Interviewer: What surface does this nanobody cover?

Designer: A largely acidic face of a gammaproteobacterial spermine/spermidine acetyltransferase, where helices and strands also present aromatic and aliphatic side chains. However plausible, the structures and binding effects here are computed, not measured.

Interviewer: The target is: MNISLRDVTKDNWLDVIHLEITKEQENYVALNSESIAESSFYPHYVNRAIYRDNEVVGFIQFYQELEEGLPDEFYIAQFMVDVKYQGQGIGKIATKQVISEMSAIPECKKITILYMPGHHAMRKFYSQFGFKVTEEDENDGVVMELDVVS

The starting binder is: EVQLVESGGGVVQPGGSLRLSCAASGFTRRSPNMYWYRQAAGIERELIASISRGGLALYVDSVKGRFTISRDNSENTMYLQMNSLRAEDTGLYYCTANQFSIFIRNPEAFGYWGQGTLVTVSS

In silico complex, binder last:
């Protein structure tokens, strides 16, 4: 099983926007088509298709926090694996790869993520990469941060 | 703690205008996405407009062209300019905010709510 991150292109974007998550998860996550369309107006947004071998299985969007005036911070804005491929360790491998990609950017000193309240598994998941909780609110979710050592 | 305070409601004649404000405080890291809902008597709250932290505005069809949502990030305040008001615009207007995607389907399930400001459109 070979996991890789590739650009979203004219050759794969339909596969990306047709990836599925559960109906419950849809309440909490933008559609990939919405995320890709938004990125057309923000050139610093980075879209990556997650491949298992030659098959698109997921999507990641990240960007430099330019709108917040925080040029040394990067945010993982979207991260999903198709429901058919969840629970197979794909998310862990993809997370390591996207952290490696962002960490190679000279401006990147901190990576942040945000997840919904009550998603206790996400705390354990991101903690394994060195993310630590910095804000927690029952109405607004959990912010975790990773300091990037350059 | 996060607080949202709506203001600017009042009584106006049909065809008139009002400008609503929502002042947000207590968000410490990222500017939130912000949303306007309205609740007419006997009806569930409905989303009418939203604005992302980056300024992307979205509207439901019934208010497009009449309402304009905007924000001032220096004051952490969102505005709703309501023009060409109609009787069916009467209701209690709430703001809400969260730090998730502007595109989530049920933003009302998360984030914070204000107390509402009353808009009455009557001759």
């Amino acid at each position: 099983m070979n996991i890789s991150l590739r650009d979203v292109t004219k050759d794969n974007w339909l596969d990306v926007i047709h990836l599925e998550i559960t109906k419950e998860q849809e309440n909490y996550v933008a559609l990939n088509s919405e995320s890709i369309a938004e990125s057309s107006f923000y050139p610093h947004y980075v879209n990556r298709a997650i491949y298992r071998d030659n098959e698109v299985v997921g999507f990641i969007q990240f960007y430099q926090e330019l709108e917040e005036g925080l040029p040394d911070e990067f945010y993982i804005a979207q991260f999903m694996v198709d429901v058919k491929y969840q629970g197979q360790g794909i998310g862990k491998i993809a997370t390591k790869q996207v952290i490696s990609e962002m960490s190679a950017i000279p401006e990147c000193k901190k990576i942040t993520i945000l997840y919904m309240p009550g998603h206790h598994a996400m705390r354990k998941f991101y903690s394994q990469f060195g993310f630590k909780v910095t804000e927690e609110d029952e109405n607004d979710g959990v912010v975790m941060e990773l300091d990037v050592v350059s | 703690e996060v607080q949202l305070v709506e203001s600017g409601g009042g009584v106006v004649q049909p065809g008139g205008s009002l400008r609503l404000s929502c002042a947000a405080s207590g968000f410490t890291r990222r500017s939130p996405n912000m949303y306007w809902y309205r609740q007419a008597a006997g009806i569930e709250r409905e989303l009418i407009a939203s604005i992302s932290r980056g300024g992307l505005a979205l509207y439901v069809d019934s208010v497009k062209g009449r309402f304009t949502i905007s924000r001032d990030n220096s004051e952490n305040t969102m505005y709703l300019q309501m023009n060409s008001l109609r009787a069916e615009d009467t209701g209690l207007y709430y703001c809400t905010a969260n730090q998730f995607s502007i595109f989530i389907r049920n933003p009302e399930a998360f984030g914070y709510w204000g107390q509402g400001t009353l808009v009455t459109v009557s001759s």

Numbering is sequential along each chain, not by an antibody scheme. Each step alters the best binder so far, the template. Its Gly111, in CDR3, makes a backbone hydrogen bond to target Asn139. With glutamate in its place, does it hold on as well?

Designer: Yes, about as well in prediction, so the template stays. Glutamate only grazes Asn139, but binder Thr28 gains hydrogen bonds to target Asp140, perhaps compensating.

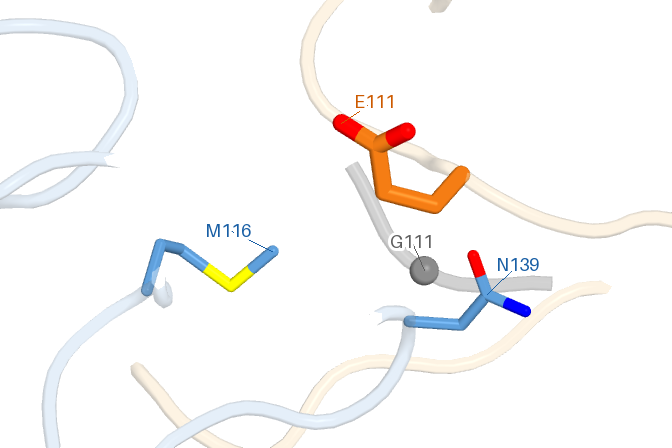
Glutamate (orange) in place of Gly111 (gray, overlaid on the new pose), with target Met116 and Asn139 in blue. These views use one predicted model apiece and draw its polar contacts as dashes; the text follows the consensus of the predictions, so the two can differ.

Interviewer: Binder Phe100, also in CDR3, rests against target Leu114, Tyr115, Met116 and Asp140. Weaker or stronger with serine in its place?

Designer: Predicted weaker, with no reliable pose. Serine is probably too small and polar for this mostly hydrophobic patch.

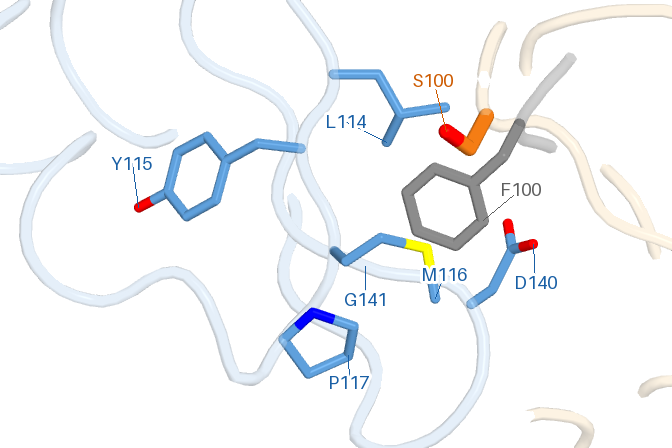
Serine in place of Phe100, with target Leu114, Tyr115 and Met116.

Interviewer: How is binding affected by glycine in place of that same Phe100?

Designer: Negatively, as modelled. The pose is uncertain, and presumably nothing fills the ring's space.

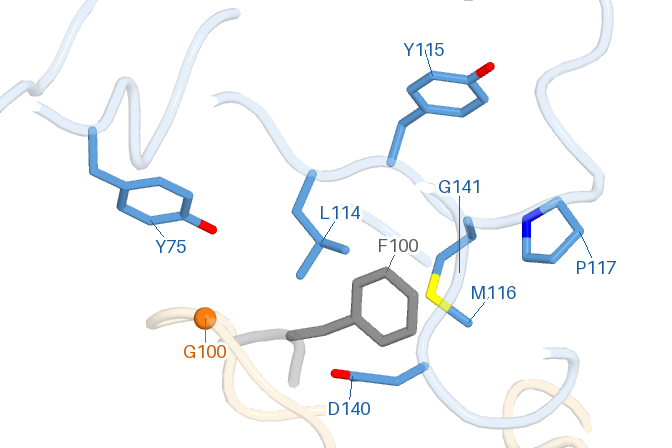
Glycine in place of Phe100, with target Leu114, Tyr115 and Met116.

Interviewer: Binder Asn98 just brushes target Asp140. With histidine in its place, does the binder hold on as well?

Designer: Yes, predicted binding is similar, and the template stays. Histidine also just brushes Asp140, suggesting a peripheral position.

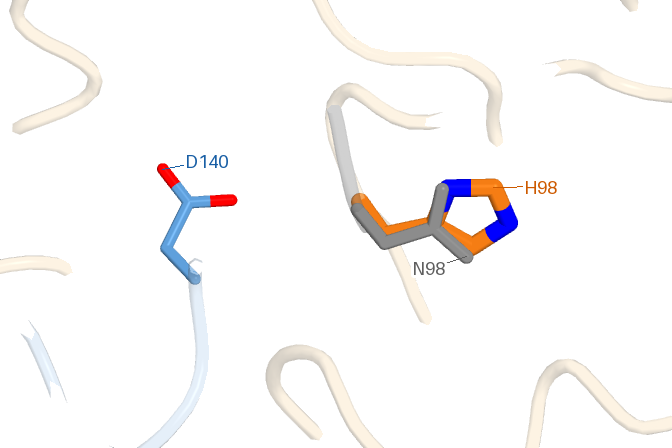
Histidine in place of Asn98, with target Asp140.

Interviewer: Binder Ser101 skims target Ala30 and Gln78, while Gly111 bonds to target Asn139. Weaker or stronger with glutamate in place of Ser101 and aspartate in place of Gly111?

Designer: Far weaker in prediction, with no dependable pose. The acidic surface may repel the added charges, though neither substitution is isolated.

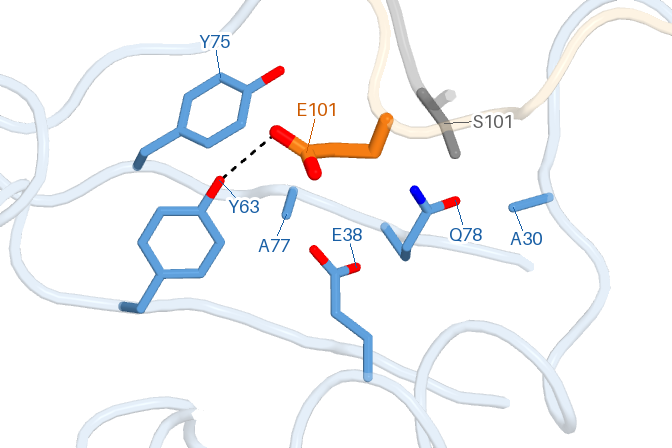
Glutamate in place of Ser101, with target Ala30, Glu38 and Gln78.

Interviewer: In CDR1, Ser31 hydrogen-bonds to target Glu68; in CDR3, Phe103 lies against target Ala30, Glu34 and Glu38. How is binding affected by isoleucine in place of Ser31 and valine in place of Phe103?

Designer: Very negatively, as computed, and the pose is unresolved. Losing the hydroxyl, the ring or both could be responsible.

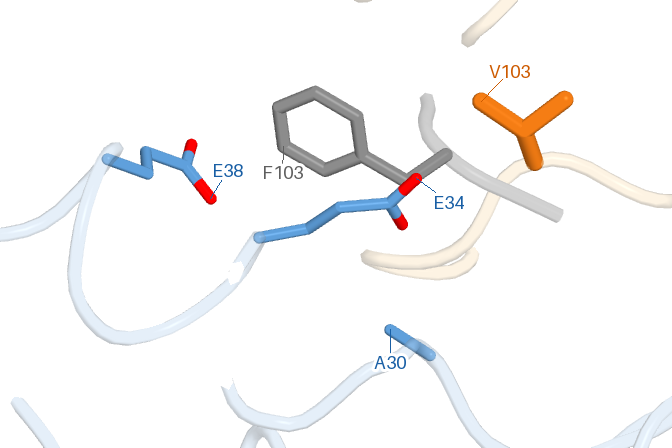
Valine in place of Phe103, with target Ala30, Glu34 and Glu38.

Interviewer: With only tyrosine in place of Phe103, on that same patch, does the binder hold on as well?

Designer: No, it is predicted to hold less well. The added hydroxyl may fit poorly, but there is no trustworthy pose to show why.

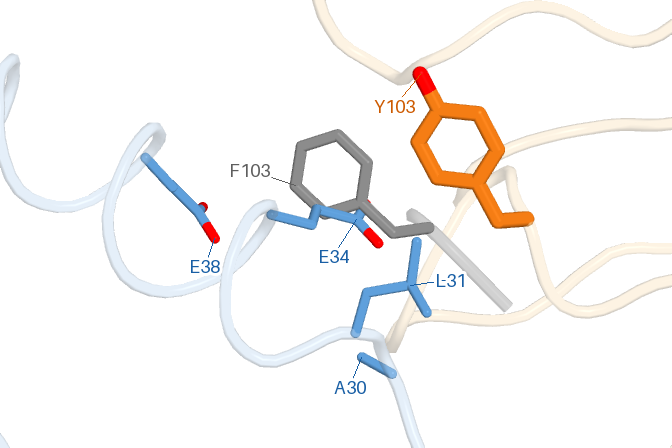
Tyrosine in place of Phe103, with target Ala30, Leu31, Glu34 and Glu38.

Interviewer: Binder Thr28 hydrogen-bonds to target Glu135. Weaker or stronger with serine in its place, plus tyrosine in place of Phe103?

Designer: Predicted weaker, again without a clear pose. Tyrosine alone does similar harm, so serine shows no sign of rescuing it.

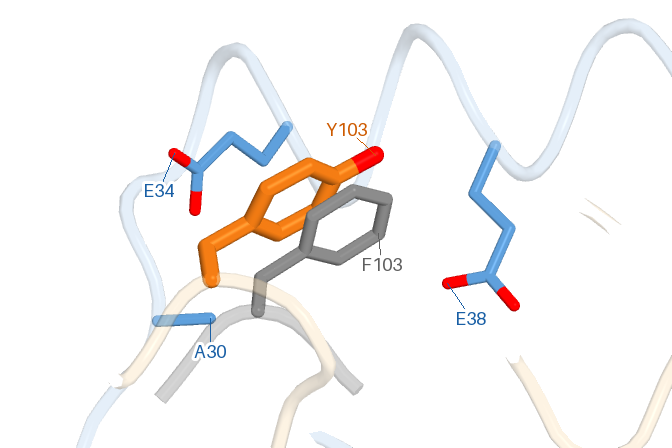
Tyrosine in place of Phe103, with target Ala30, Glu34 and Glu38.

Interviewer: Binder Ser31 bonds to target Glu68, while Ala109 in CDR3 has no steady partner. How is binding affected by histidine in place of Ser31 and leucine in place of Ala109?

Designer: Positively, in prediction, and both enter the template. Histidine keeps the Glu68 hydrogen bonds, and leucine reaches target Asn27, Tyr28 and Met116. Burying more hydrophobic surface may help, though neither substitution can take sole credit.

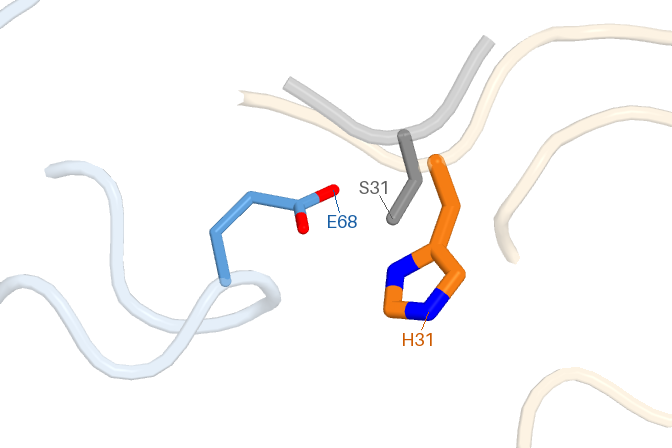
Histidine in place of Ser31, with target Glu68.

Interviewer: Binder Phe100 still covers the target's Leu114 patch, and Ser101 skims target Ala30 and Gln78. With glutamate in place of Phe100 and glutamine in place of Ser101, does it hold on as well?

Designer: No, far less well as modelled, with no reliable pose. A charge on that hydrophobic patch is probably costly, though glutamine may contribute.

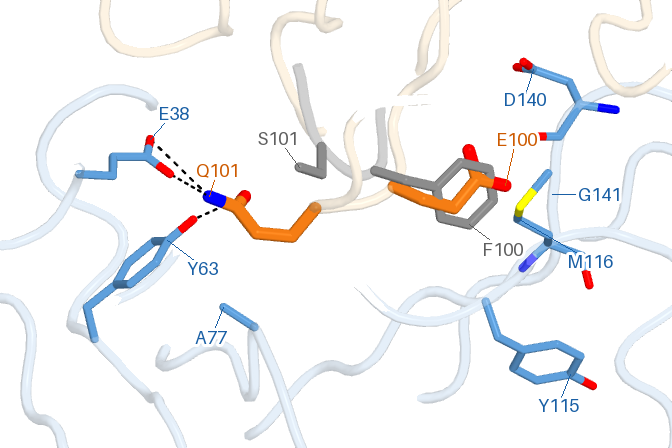
Glutamate in place of Phe100 and glutamine in place of Ser101, with target Glu38, Tyr115 and Met116.

Interviewer: Binder Gly111 now scarcely reaches target Asn139. Weaker or stronger with histidine in its place?

Designer: Predicted stronger, and His111 joins the template. Its ring settles against Asn139, and binder Thr28 gains hydrogen bonds to target Asp140. Those bonds also appear with glutamate here without benefit, so the ring's packing is the likelier reason.

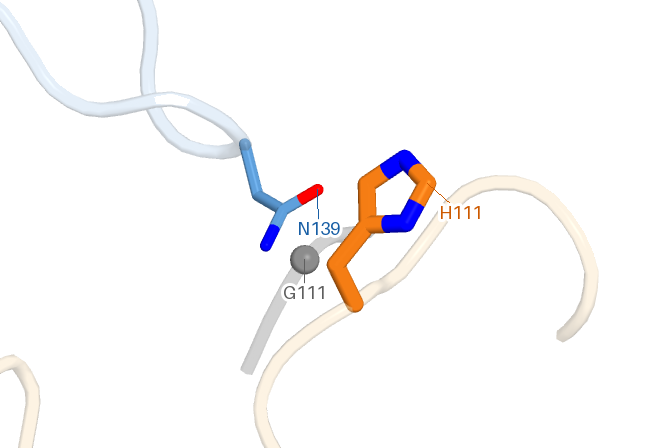
Histidine in place of Gly111, with target Asn139.

Interviewer: How is binding affected by histidine in place of Phe100, which contacts target Leu114, Tyr115 and Met116?

Designer: Very negatively, as computed. Histidine keeps those partners and even hydrogen-bonds to the Leu114 backbone, so its own contacts don't explain the drop. Burying a more polar ring may be costly, and binder Thr28 loses its bonds to target Asp140.

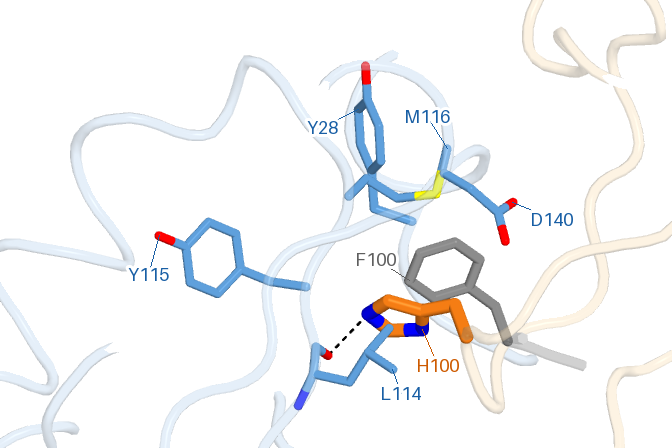
Histidine in place of Phe100, with target Leu114, Tyr115 and Met116.

Interviewer: Take leucine in place of Phe100 on that patch, and glycine in place of His111, which leans on target Asn139. Does the binder hold on as well?

Designer: No, its predicted hold is weaker. Leucine reaches only target Met116, while glycine makes a backbone bond to Asn139. Reduced coverage may matter, but the step also undoes an earlier gain.

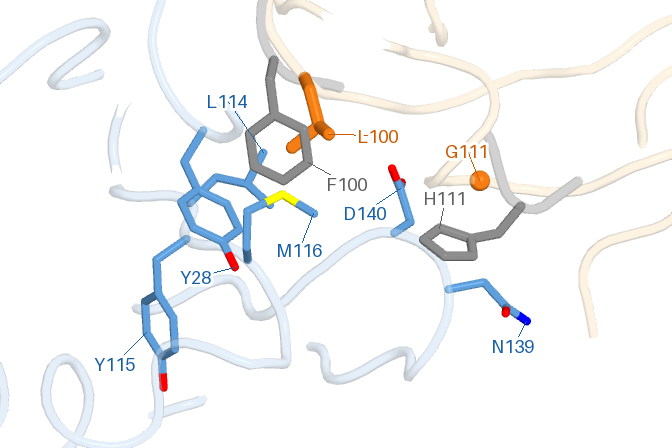
Leucine in place of Phe100 and glycine in place of His111, with target Leu114, Met116 and Asn139.

Interviewer: Binder His31 hydrogen-bonds to and rests on target Glu68. Weaker or stronger with leucine in its place, again with glycine in place of His111?

Designer: Far weaker, in prediction. Leucine keeps the packing and backbone bond but cannot make the side-chain hydrogen bond, and glycine again trades packing on target Asn139 for a backbone bond. Both losses may count.

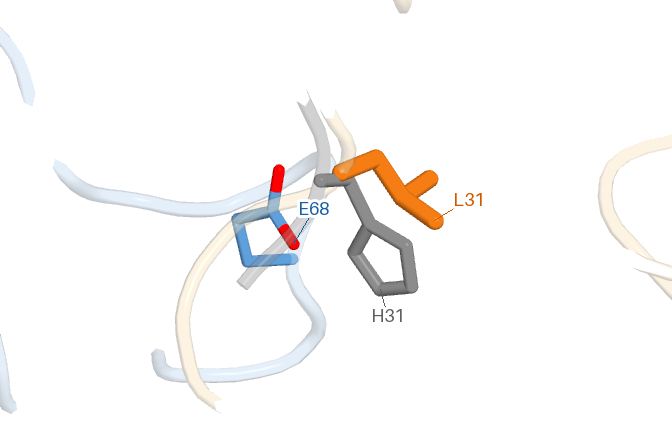
Leucine in place of His31, with target Glu68.

Interviewer: Binder Ser101 now sits against target Ala30, and Phe103 against target Glu34. How is binding affected by aspartate in place of Ser101 and arginine in place of Phe103?

Designer: Very negatively, as modelled. Arginine keeps the Glu34 contact and forms a salt bridge with target Glu38, while aspartate hardly meets Ala30. The bridge may not repay losing the ring and adding an acid to acidic surroundings, but the effects can't be separated.

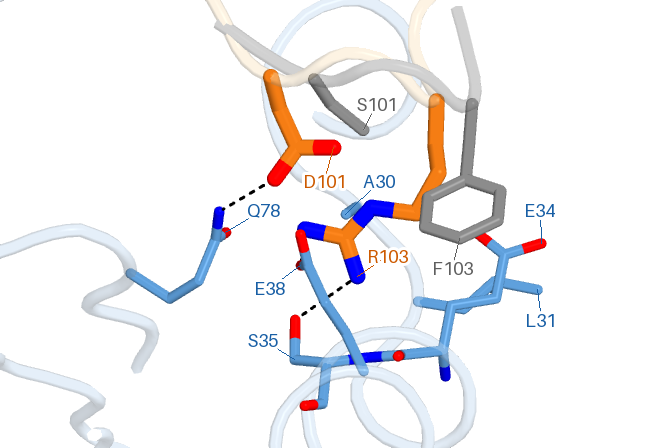
Aspartate in place of Ser101 and arginine in place of Phe103, with target Ala30, Glu34 and Glu38.

Interviewer: Binder Tyr112, at the end of CDR3, lies on and hydrogen-bonds to target Asp137 and Asn139. With serine in its place, does the binder hold on as well?

Designer: No, less well in prediction. Serine only brushes Asn139; it seems too short to carry its hydroxyl to that target loop.

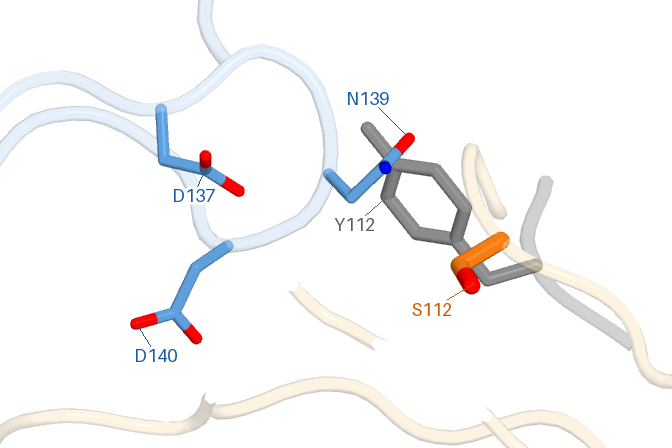
Serine in place of Tyr112, with target Asp137, Asn139 and Asp140.

Interviewer: Arg29, in CDR1, now only grazes target Glu135 and Val143. Weaker or stronger with tyrosine in its place?

Designer: Predicted stronger, and Tyr29 enters the template. It hydrogen-bonds to target Glu65 and spreads across target Tyr75, Thr112, Leu114 and Val143. These uncharged strand residues probably suit a broad ring better than a loosely held charge.

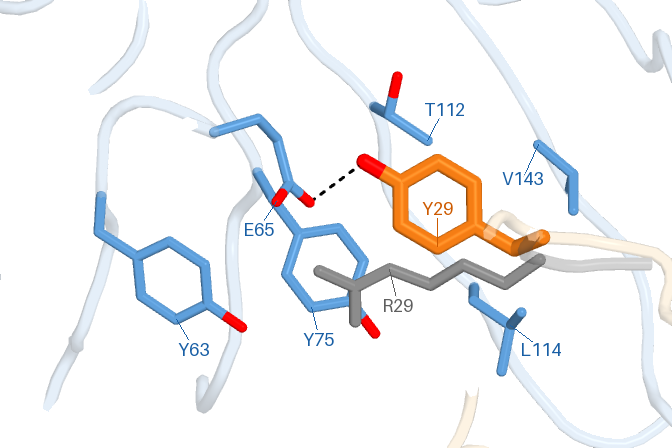
Tyrosine in place of Arg29, with target Glu65, Tyr75, Thr112, Leu114 and Val143.

Interviewer: How is binding affected by arginine in place of His31, the hydrogen-bonding and packing partner of target Glu68?

Designer: Very negatively, as computed. Arginine forms a salt bridge with Glu68 but gives up the backbone bond and packing. Close fit appears to matter more here than opposite charge.

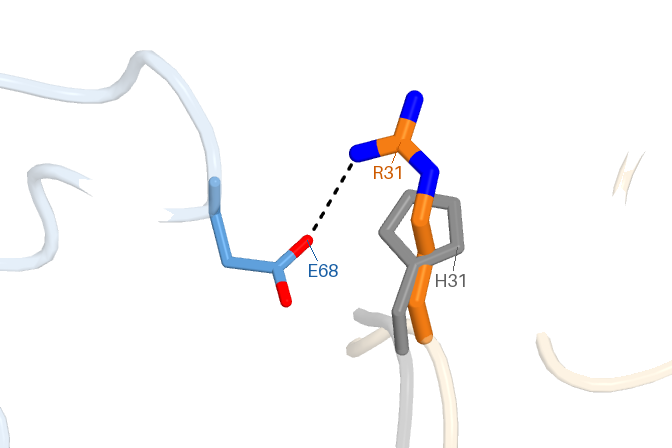
Arginine in place of His31, with target Glu68.

Interviewer: Which design comes out best?

Designer: The one carrying Tyr29, His31, Leu109 and His111. It has a confidently modelled interface and is predicted to bind far better than the start: EVQLVESGGGVVQPGGSLRLSCAASGFTYRHPNMYWYRQAAGIERELIASISRGGLALYVDSVKGRFTISRDNSENTMYLQMNSLRAEDTGLYYCTANQFSIFIRNPELFHYWGQGTLVTVSS

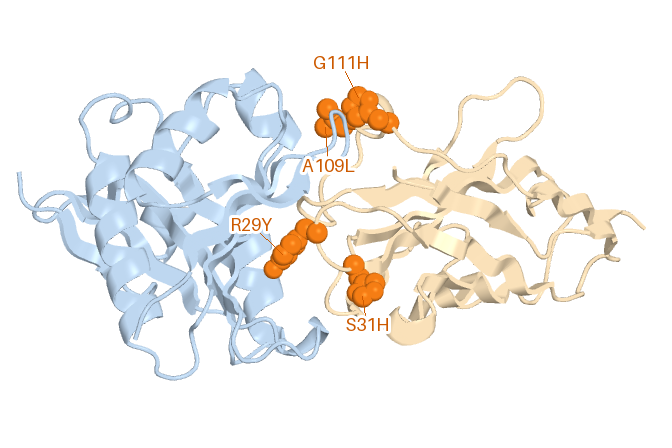
The final complex, with the target pale blue, the binder pale orange and the changed side chains as orange spheres.

Interviewer: So what does this target want from a binder?

Designer: The predictions favor close packing supported by hydrogen bonds. In CDR3, they favor Phe100 on target Leu114 and Met116, Phe103 against target Glu34, and the rings of His111 and Tyr112 on the target's Asn139 loop. In CDR1, they favor Tyr29 across the target's strands and a compact hydrogen-bond donor at position 31 for target Glu68. Histidine there helps as a pair with Leu109, whose hydrophobic side chain covers target Tyr28.

They disfavor small or polar residues at binder position 100, tyrosine at 103 and shortening Tyr112 to serine. Acids at 101 look risky, though they appear only alongside other substitutions. And although the surface is acidic, adding arginine for a salt bridge is not predicted to repay the loss of a well-fitted side chain.